Client: The target is a Paenibacillus tRNA nuclease CdiA C-terminal domain-containing protein.

Target sequence: MMISSLKWSQIVAGIGMVTGSMKSGKGPYKGRGTSAALDKVKQTIRDAKAKREQAGKSGKGTGEVNKPNLYDKAGNYTGGRTQKELDDLARDPASNGKIEPKNIREREVGLAVEERGQLGKLVRDPQAENGAEFIDTYSGLKWDVKSFESYPSGDNGIPITNPKKGAFTIKQGMKKLQKEFDNGNNVIIDTRKMEPEHVKQLKKAIDEEGVTDKIIWYP

Starting minibinder: NIEEIKEEIKFLEKLLELLIKMYQIIRKNGDNSPAGKQRMETLRELRIEVVELIRMTKEELRRAQQ

The predicted pose of the binder on its target:
Amino acid sequence: MMISSLKWSQIVAGIGMVTGSMKSGKGPYKGRGTSAALDKVKQTIRDAKAKREQAGKSGKGTGEVNKPNLYDKAGNYTGGRTQKELDDLARDPASNGKIEPKNIREREVGLAVEERGQLGKLVRDPQAENGAEFIDTYSGLKWDVKSFESYPSGDNGIPITNPKKGAFTIKQGMKKLQKEFDNGNNVIIDTRKMEPEHVKQLKKAIDEEGVTDKIIWYP
Amino acid sequence: NIEEIKEEIKFLEKLLELLIKMYQIIRKNGDNSPAGKQRMETLRELRIEVVELIRMTKEELRRAQQ
Repeated sequence: MMISSLKWSQIVAGIGMVTGSMKSGKGPYKGRGTSAALDKVKQTIRDAKAKREQAGKSGKGTGEVNKPNLYDKAGNYTGGRTQKELDDLARDPASNGKIEPKNIREREVGLAVEERGQLGKLVRDPQAENGAEFIDTYSGLKWDVKSFESYPSGDNGIPITNPKKGAFTIKQGMKKLQKEFDNGNNVIIDTRKMEPEHVKQLKKAIDEEGVTDKIIWYP
Repeated sequence: NIEEIKEEIKFLEKLLELLIKMYQIIRKNGDNSPAGKQRMETLRELRIEVVELIRMTKEELRRAQQ
């Protein structure tokens, strides 16, 4: 027996109202009202999961434990993956089975986006030529990680803030994004080495091109 | 049936989107009170549960289409 579409519609509408009220800073859902709405959703989800387990014998999860093993002993998010699955997530098919430091950083970015719930469970894109880093198994969409840097790094890793060449430009950034879009890849933009003004300008350019839905910003 | 399963996935996907937005708003506000921390933990738990339910429901859809 499944939860009816009407009940799901009501749950989504209720959470939408709470989220909108929180954004405005006014309304009845600030604080205690938010907690009550979340508890109702939590119970509905538990009921639906129990019905799915009986009907389909789906998944390896217990359904009884209220703490899924999504974190390792050190508190790092794994998404419930084994070490082999974590390694596979970082293994670039174009690198002959090697895992480079760049791949580990890209996995960190992907896992963080997954942990915050913006994407579903990620797997490694097996396509070597013009592929992405990840496939979101929830949507089927491919996600490439781009780590833009505002300035080239000097010998000690200190940015060269007045370089003769090699500084980031919006035109160059947009060109790299368009190449990924042409390959069928959406992009997670890692902004950690970008000046805030460059991030602001890039966001404006992405909005003006109408491709905001193809972008996830990290952090 | 297959169509009901597909529609359920659509609603779950929308729910997840809204929970992410709610998380982002609460995180932006920086509420470190016990109530604020509890809301953040509840949201983390719910996102995990919704993502798992979507996976389970998509697997049910895949099996029904075989």

Consultant: All structures and binding effects here are computed estimates, not measurements.

Client: Should swapping the binder's Met22 to Ile, Leu43 to Ile and Thr57 to Lys help it engage?

Consultant: No, they are predicted to hinder engagement severely, leaving no reliable pose. Met22 and Leu43 originally share target Leu38, which beta-branched isoleucines may fit poorly. Lys57 might also repel target Arg52, the threonine's hydrogen-bond partner.

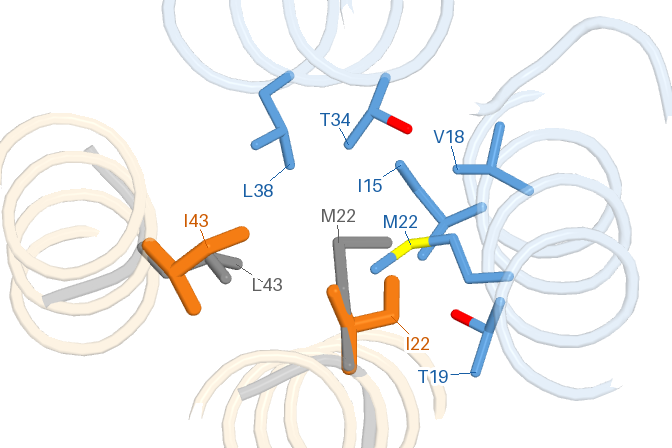
Met22 to Ile and Leu43 to Ile near target Met22 and Leu38, with old side chains gray, new ones orange and target residues blue. Only one of the repeated predictions is pictured each time, with dashes for its possible hydrogen bonds; some don't hold up in repeat predictions, and the text doesn't count them.

Client: Do Met22 to Leu and Lys58 to Glu weaken or strengthen the grip?

Consultant: Neither; the predicted grip is essentially unchanged. Leu22 keeps target Val18 and Met22 but releases Thr19 and Leu38, while Glu58 leaves target Tyr138. New packing by binder Leu19 and Ile20 may compensate.

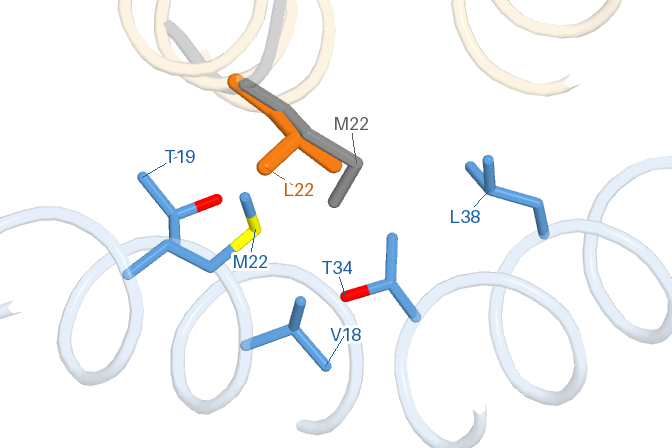
Met22 to Leu beside target Val18, Thr19, Met22 and Leu38.

Client: Is a variant with Glu13 to Trp and Leu46 to Glu likely to gain or lose affinity?

Consultant: It is predicted to lose heavily, with no dependable pose. Leu46 normally nestles against target Leu38, Val41 and Lys42. Burying a charge there is probably costly, though bulky Trp13 may contribute.

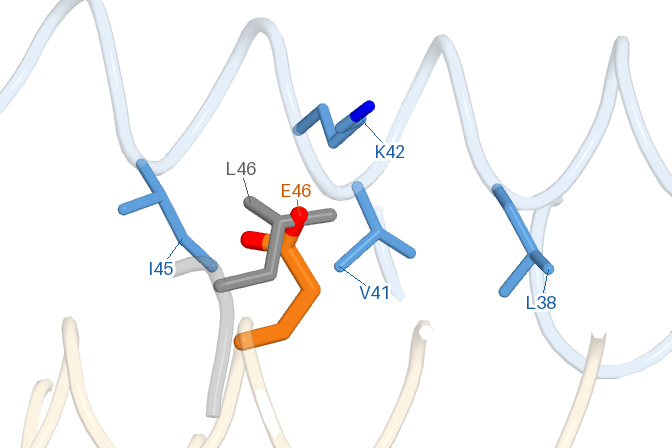
Leu46 to Glu among target Leu38, Val41, Lys42 and Ile45.

Client: Evaluate the effect of Glu13 to Lys and Ile20 to Val.

Consultant: There is no discernible effect on computed affinity. The binder shifts, and these first-helix positions give up target Tyr138 and Gln118 respectively, suggesting both contacts are dispensable.

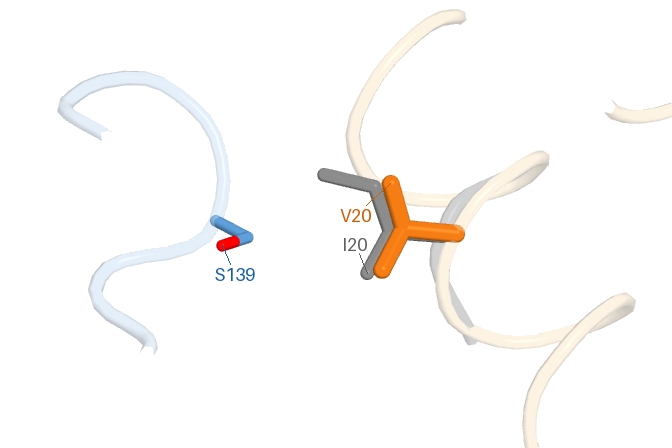
Ile20 to Val near target Ser139.

Client: Would you expect Glu4 to Ile and Arg47 to Leu to help engagement?

Consultant: No, modelled engagement seems unaffected. Leu47 cannot keep arginine's hydrogen bond to the target's Arg116 backbone. Perhaps in compensation, the pose shifts, and binder Ile4, Leu16 and Tyr23 meet target Met2, Pro126 and Tyr138 respectively.

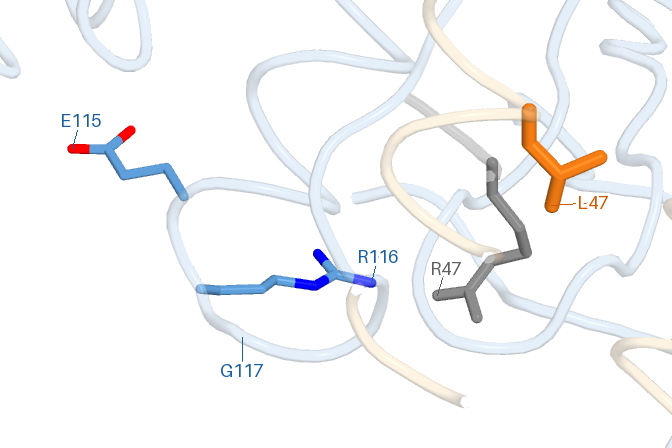
Arg47 to Leu near target Glu115, Arg116 and Gly117.

Client: Do Leu53 to Ala and Lys58 to Leu loosen or tighten the grip?

Consultant: They greatly loosen the predicted grip, and placement becomes uncertain. Leu53, on the second helix, fits among target Trp8, Ile45, Ala48 and Lys49, where alanine probably leaves a cavity. Replacing Lys58 beside target Tyr138 may also matter.

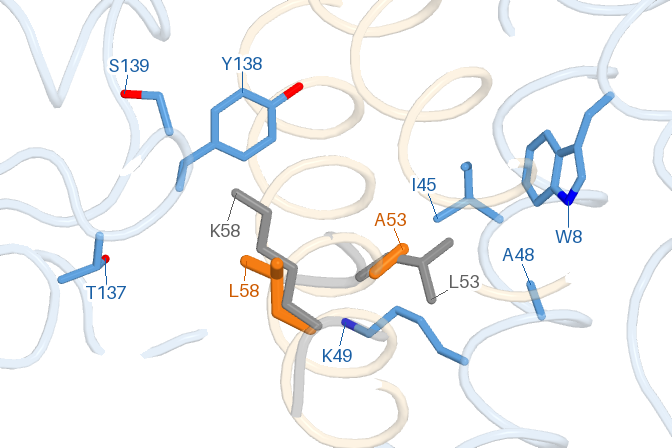
Leu53 to Ala and Lys58 to Leu near target Trp8, Ile45 and Tyr138.

Client: Assess Glu8 to Leu, Glu49 to Val and Leu53 to Met: gain or loss?

Consultant: A large affinity loss is expected, with no convincing pose. Binder Glu8 can no longer pair with target Arg52 or hydrogen-bond to Trp8, and the Glu49 salt bridge to target Lys49 also goes. These losses could explain it, but methionine's role isn't isolated.

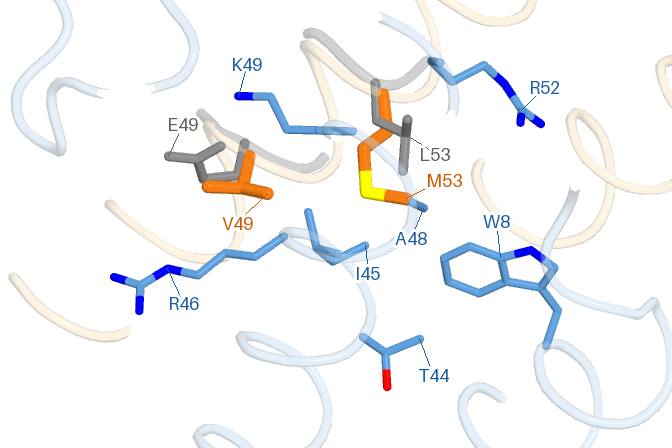
Leu53 to Met and Glu49 to Val near target Trp8, Ile45 and Lys49.

Client: How do Phe11 to Met and Leu53 to Phe affect affinity?

Consultant: Predicted affinity holds. Met11 keeps target Trp8 but loses Ser5, Ser9 and Val12. In a shifted pose, Phe53 retains leucine's partners and adds target Arg52, possibly balancing that loss.

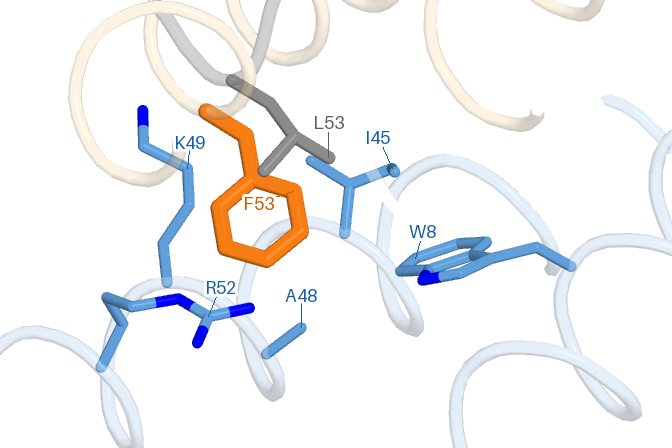
Leu53 to Phe among target Trp8, Ile45, Ala48, Lys49 and Arg52.

Client: Should Glu49 to Thr, Met56 to Leu and Arg63 to Leu aid engagement?

Consultant: No, they are expected to hinder it. Thr49 still touches target Lys49 but forfeits the salt bridge, one possible cost. Leu56 trades target Lys49 for Glu53, and Leu63 finds no lasting partner.

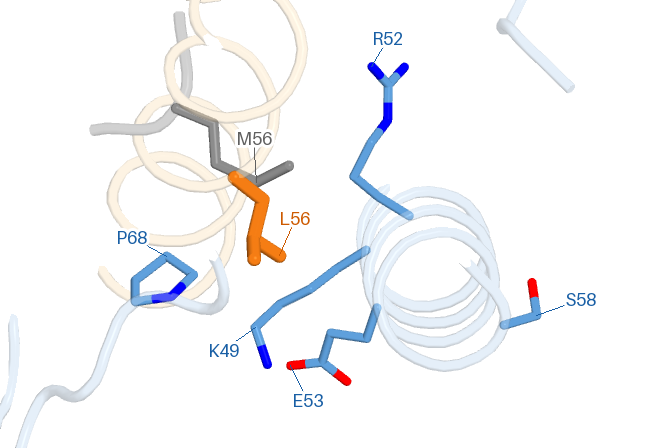
Met56 to Leu near target Lys49, Arg52 and Glu53.

Client: Do Leu46 to Asp, Arg47 to Tyr and Met56 to Glu weaken or strengthen the grip?

Consultant: They weaken the modelled grip drastically, leaving no trustworthy pose. Again an acid replaces the leucine facing target Leu38 and Val41. Position 46 probably needs a nonpolar side chain, although neither trial changes it alone.

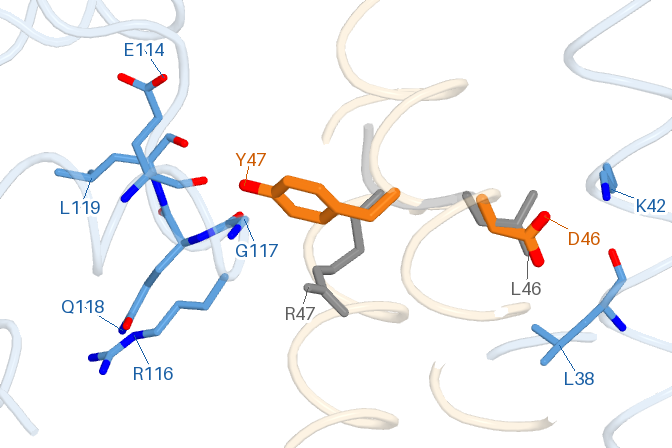
Leu46 to Asp and Arg47 to Tyr near target Leu38, Lys42 and Arg116.

Client: Would Lys21 to Glu with Arg39 to Asp gain or lose affinity?

Consultant: A gain is predicted, and this becomes the parent sequence. Lys21 only grazes target Thr19; Glu21 rests against it and forms a salt bridge with target Lys23. As the pose shifts, Asp39 exchanges target Thr34 for hydrogen bonds to Tyr29 and Ser35. Acids plausibly suit this lysine-rich region.

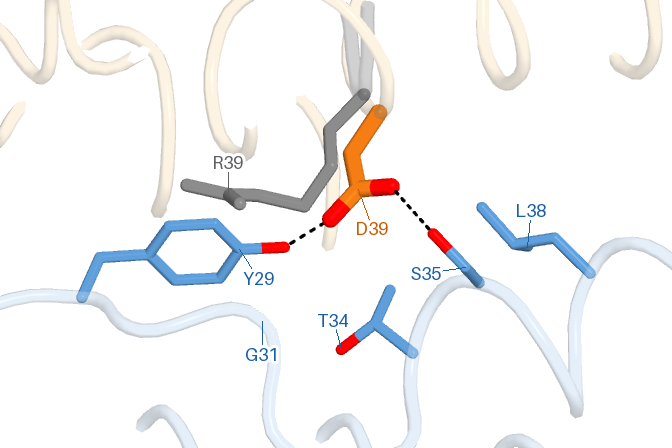
Arg39 to Asp near target Tyr29, Thr34 and Ser35.

Client: Evaluate Leu12 to Gln, Tyr23 to Met and Asn29 to Arg.

Consultant: Computed affinity increases, so all three join the parent sequence. Positions 23 and 29 previously lack stable partners. Now, with the binder repositioned, Met23 touches target Gly117, and Arg29 hydrogen-bonds to the backbone of target Met22, Lys26 and Gly27. Gln12 keeps target Trp8. Arginine's reach toward backbone carbonyls may help, but the credit is shared.

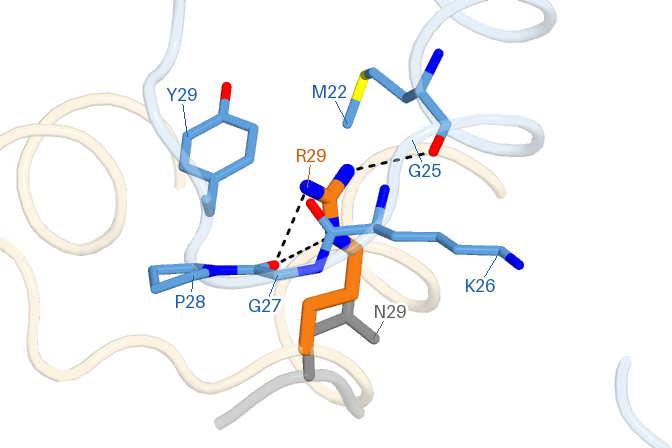
Asn29 to Arg beside target Met22 and Gly25 through Tyr29.

Client: Would Thr57 to Ile and Gln65 to Glu help engagement?

Consultant: No, predicted engagement is about the same. Ile57 still leans on target Arg52 without threonine's hydrogen bond, suggesting that bond is optional. Position 65 stays off the interface.

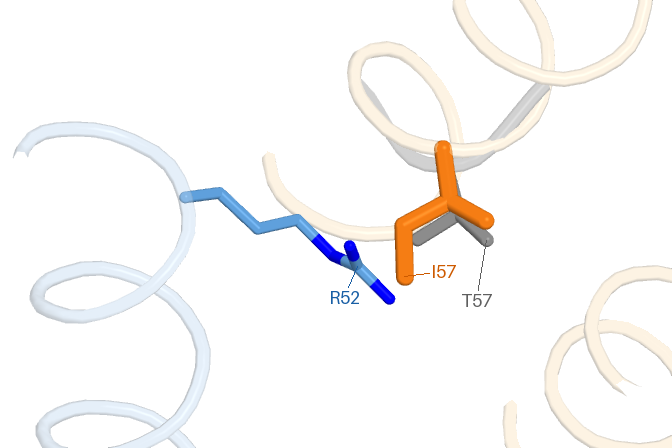
Thr57 to Ile beside target Arg52.

Client: Do Glu13 to Lys and Arg47 to Ile weaken or strengthen the grip?

Consultant: They strengthen the predicted grip and enter the parent sequence. Ile47 gives up a hydrogen bond to the target's Glu114 backbone, and both new side chains merely brush the target. The benefit may be indirect: the binder resettles, bringing Leu16 onto target Pro126 and Ile20 onto target Ile135 and Gly140.

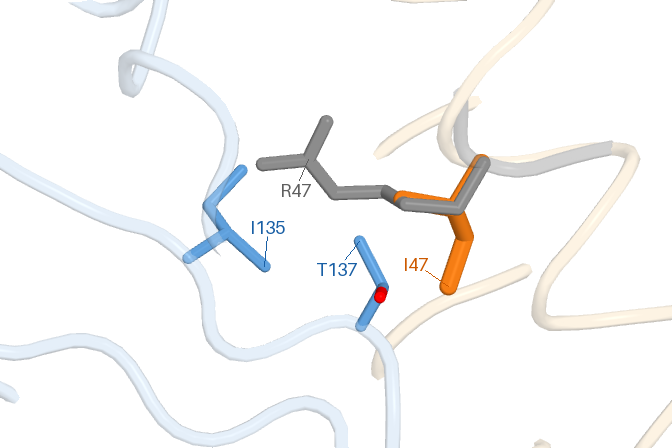
Arg47 to Ile near target Ile135 and Thr137.

Client: Assess Gln12 to Phe, Glu21 to Trp and Met56 to Tyr: gain or loss?

Consultant: A loss of affinity is expected. Trp21 stays against target Lys23 but cannot form the salt bridge, and Tyr56 leaves target Lys49 and Arg52. Phe12 finds target Ile3, Ala48 and Arg52, but both it and binder Glu8 lose target Trp8. The added packing apparently cannot repay these losses.

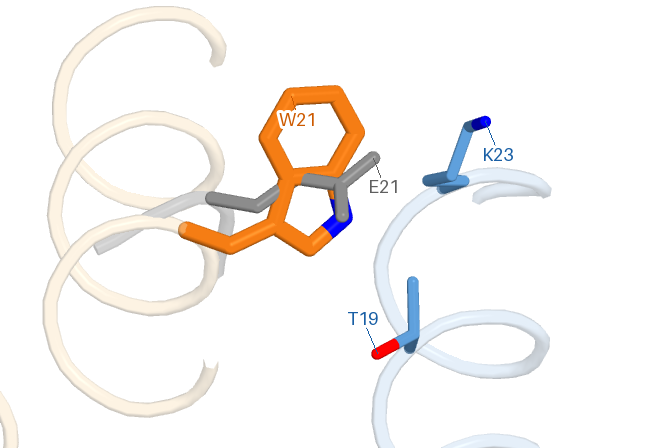
Glu21 to Trp beside target Thr19 and Lys23.

Client: What effect do Glu17 to Gln and Leu53 to Phe have?

Consultant: Modelled affinity decreases. Position 17 has no regular partner either way. Phe53 gains target Arg52 but loses Ile45, and binder Glu8 loses its hydrogen bond to target Trp8. Since an earlier trial tolerates this ring, its fit probably depends on the surrounding sequence and pose.

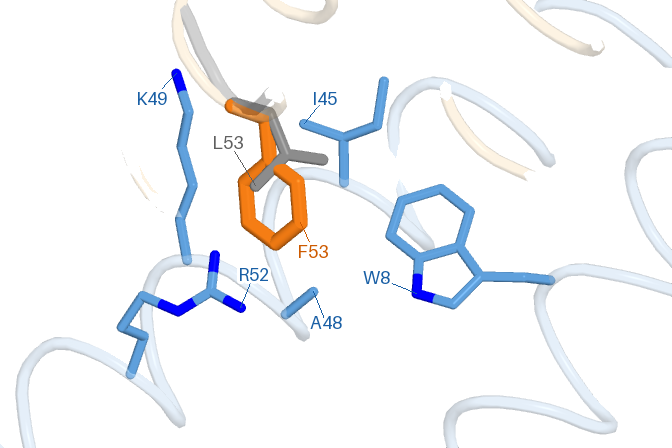
Leu53 to Phe near target Trp8, Ile45 and Arg52.

Client: Would you expect Phe11 to Gln and Arg44 to Tyr to help engagement?

Consultant: No, they are predicted to hinder it. Gln11 keeps only target Trp8, and Tyr44 abandons target Thr137 and Tyr138, while binder Met23 and Ile48 also leave that loop. Met11 sheds the same contacts as Gln11 in a neutral trial, so polarity or the loop losses may be responsible.

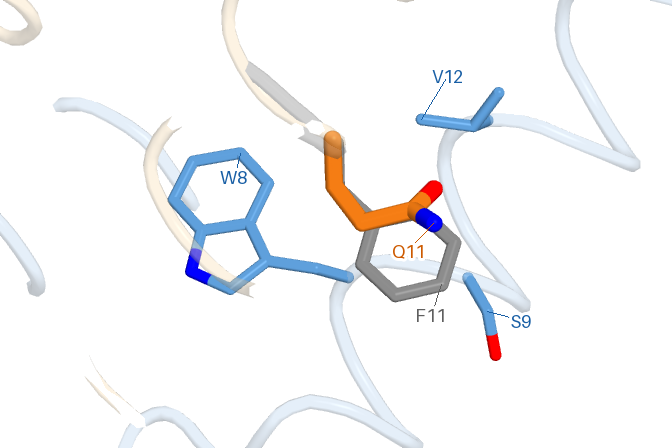
Phe11 to Gln near target Trp8, Ser9 and Val12.

Client: Which design is best overall?

Consultant: The one carrying Leu12 to Gln, Glu13 to Lys, Lys21 to Glu, Tyr23 to Met, Asn29 to Arg, Arg39 to Asp and Arg47 to Ile. It is predicted to bind far better than the start, with a confidently modelled interface.

Its sequence: NIEEIKEEIKFQKKLLELLIEMMQIIRKRGDNSPAGKQDMETLRELIIEVVELIRMTKEELRRAQQ

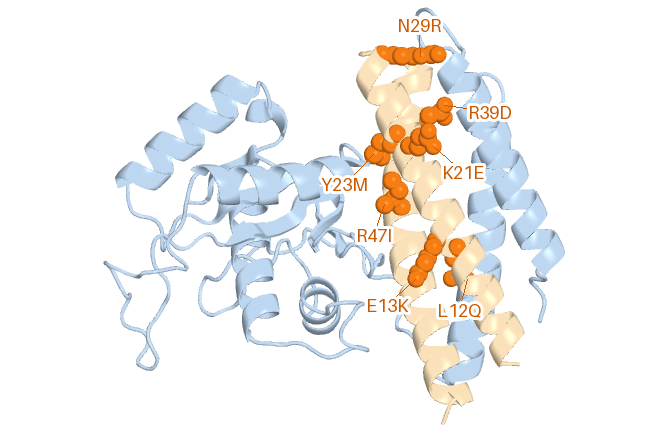
The final complex, target pale blue and binder pale orange, with changed side chains as orange spheres.

Client: What does this target want from a binder?

Consultant: The predictions favor a nonpolar core against the target's helices: Phe11 on target Trp8 and Val12, methionine or leucine at 22 on target Val18, Leu46 on target Leu38 and Val41, and Leu53 between target Trp8 and Ile45.

Around it, they favor acids at binder positions 8, 21 and 49, facing target Arg52, Lys23 and Lys49 respectively. Binder Asp39 and Arg29 supply hydrogen bonds around the target's Tyr29 loop, while binder Ile20, Met23 and Arg44 cover the target's Ile135 to Gly140 stretch.

Judging from combined swaps, they disfavor acids at 46, shrinking 53, and trading salt bridges for nonpolar bulk.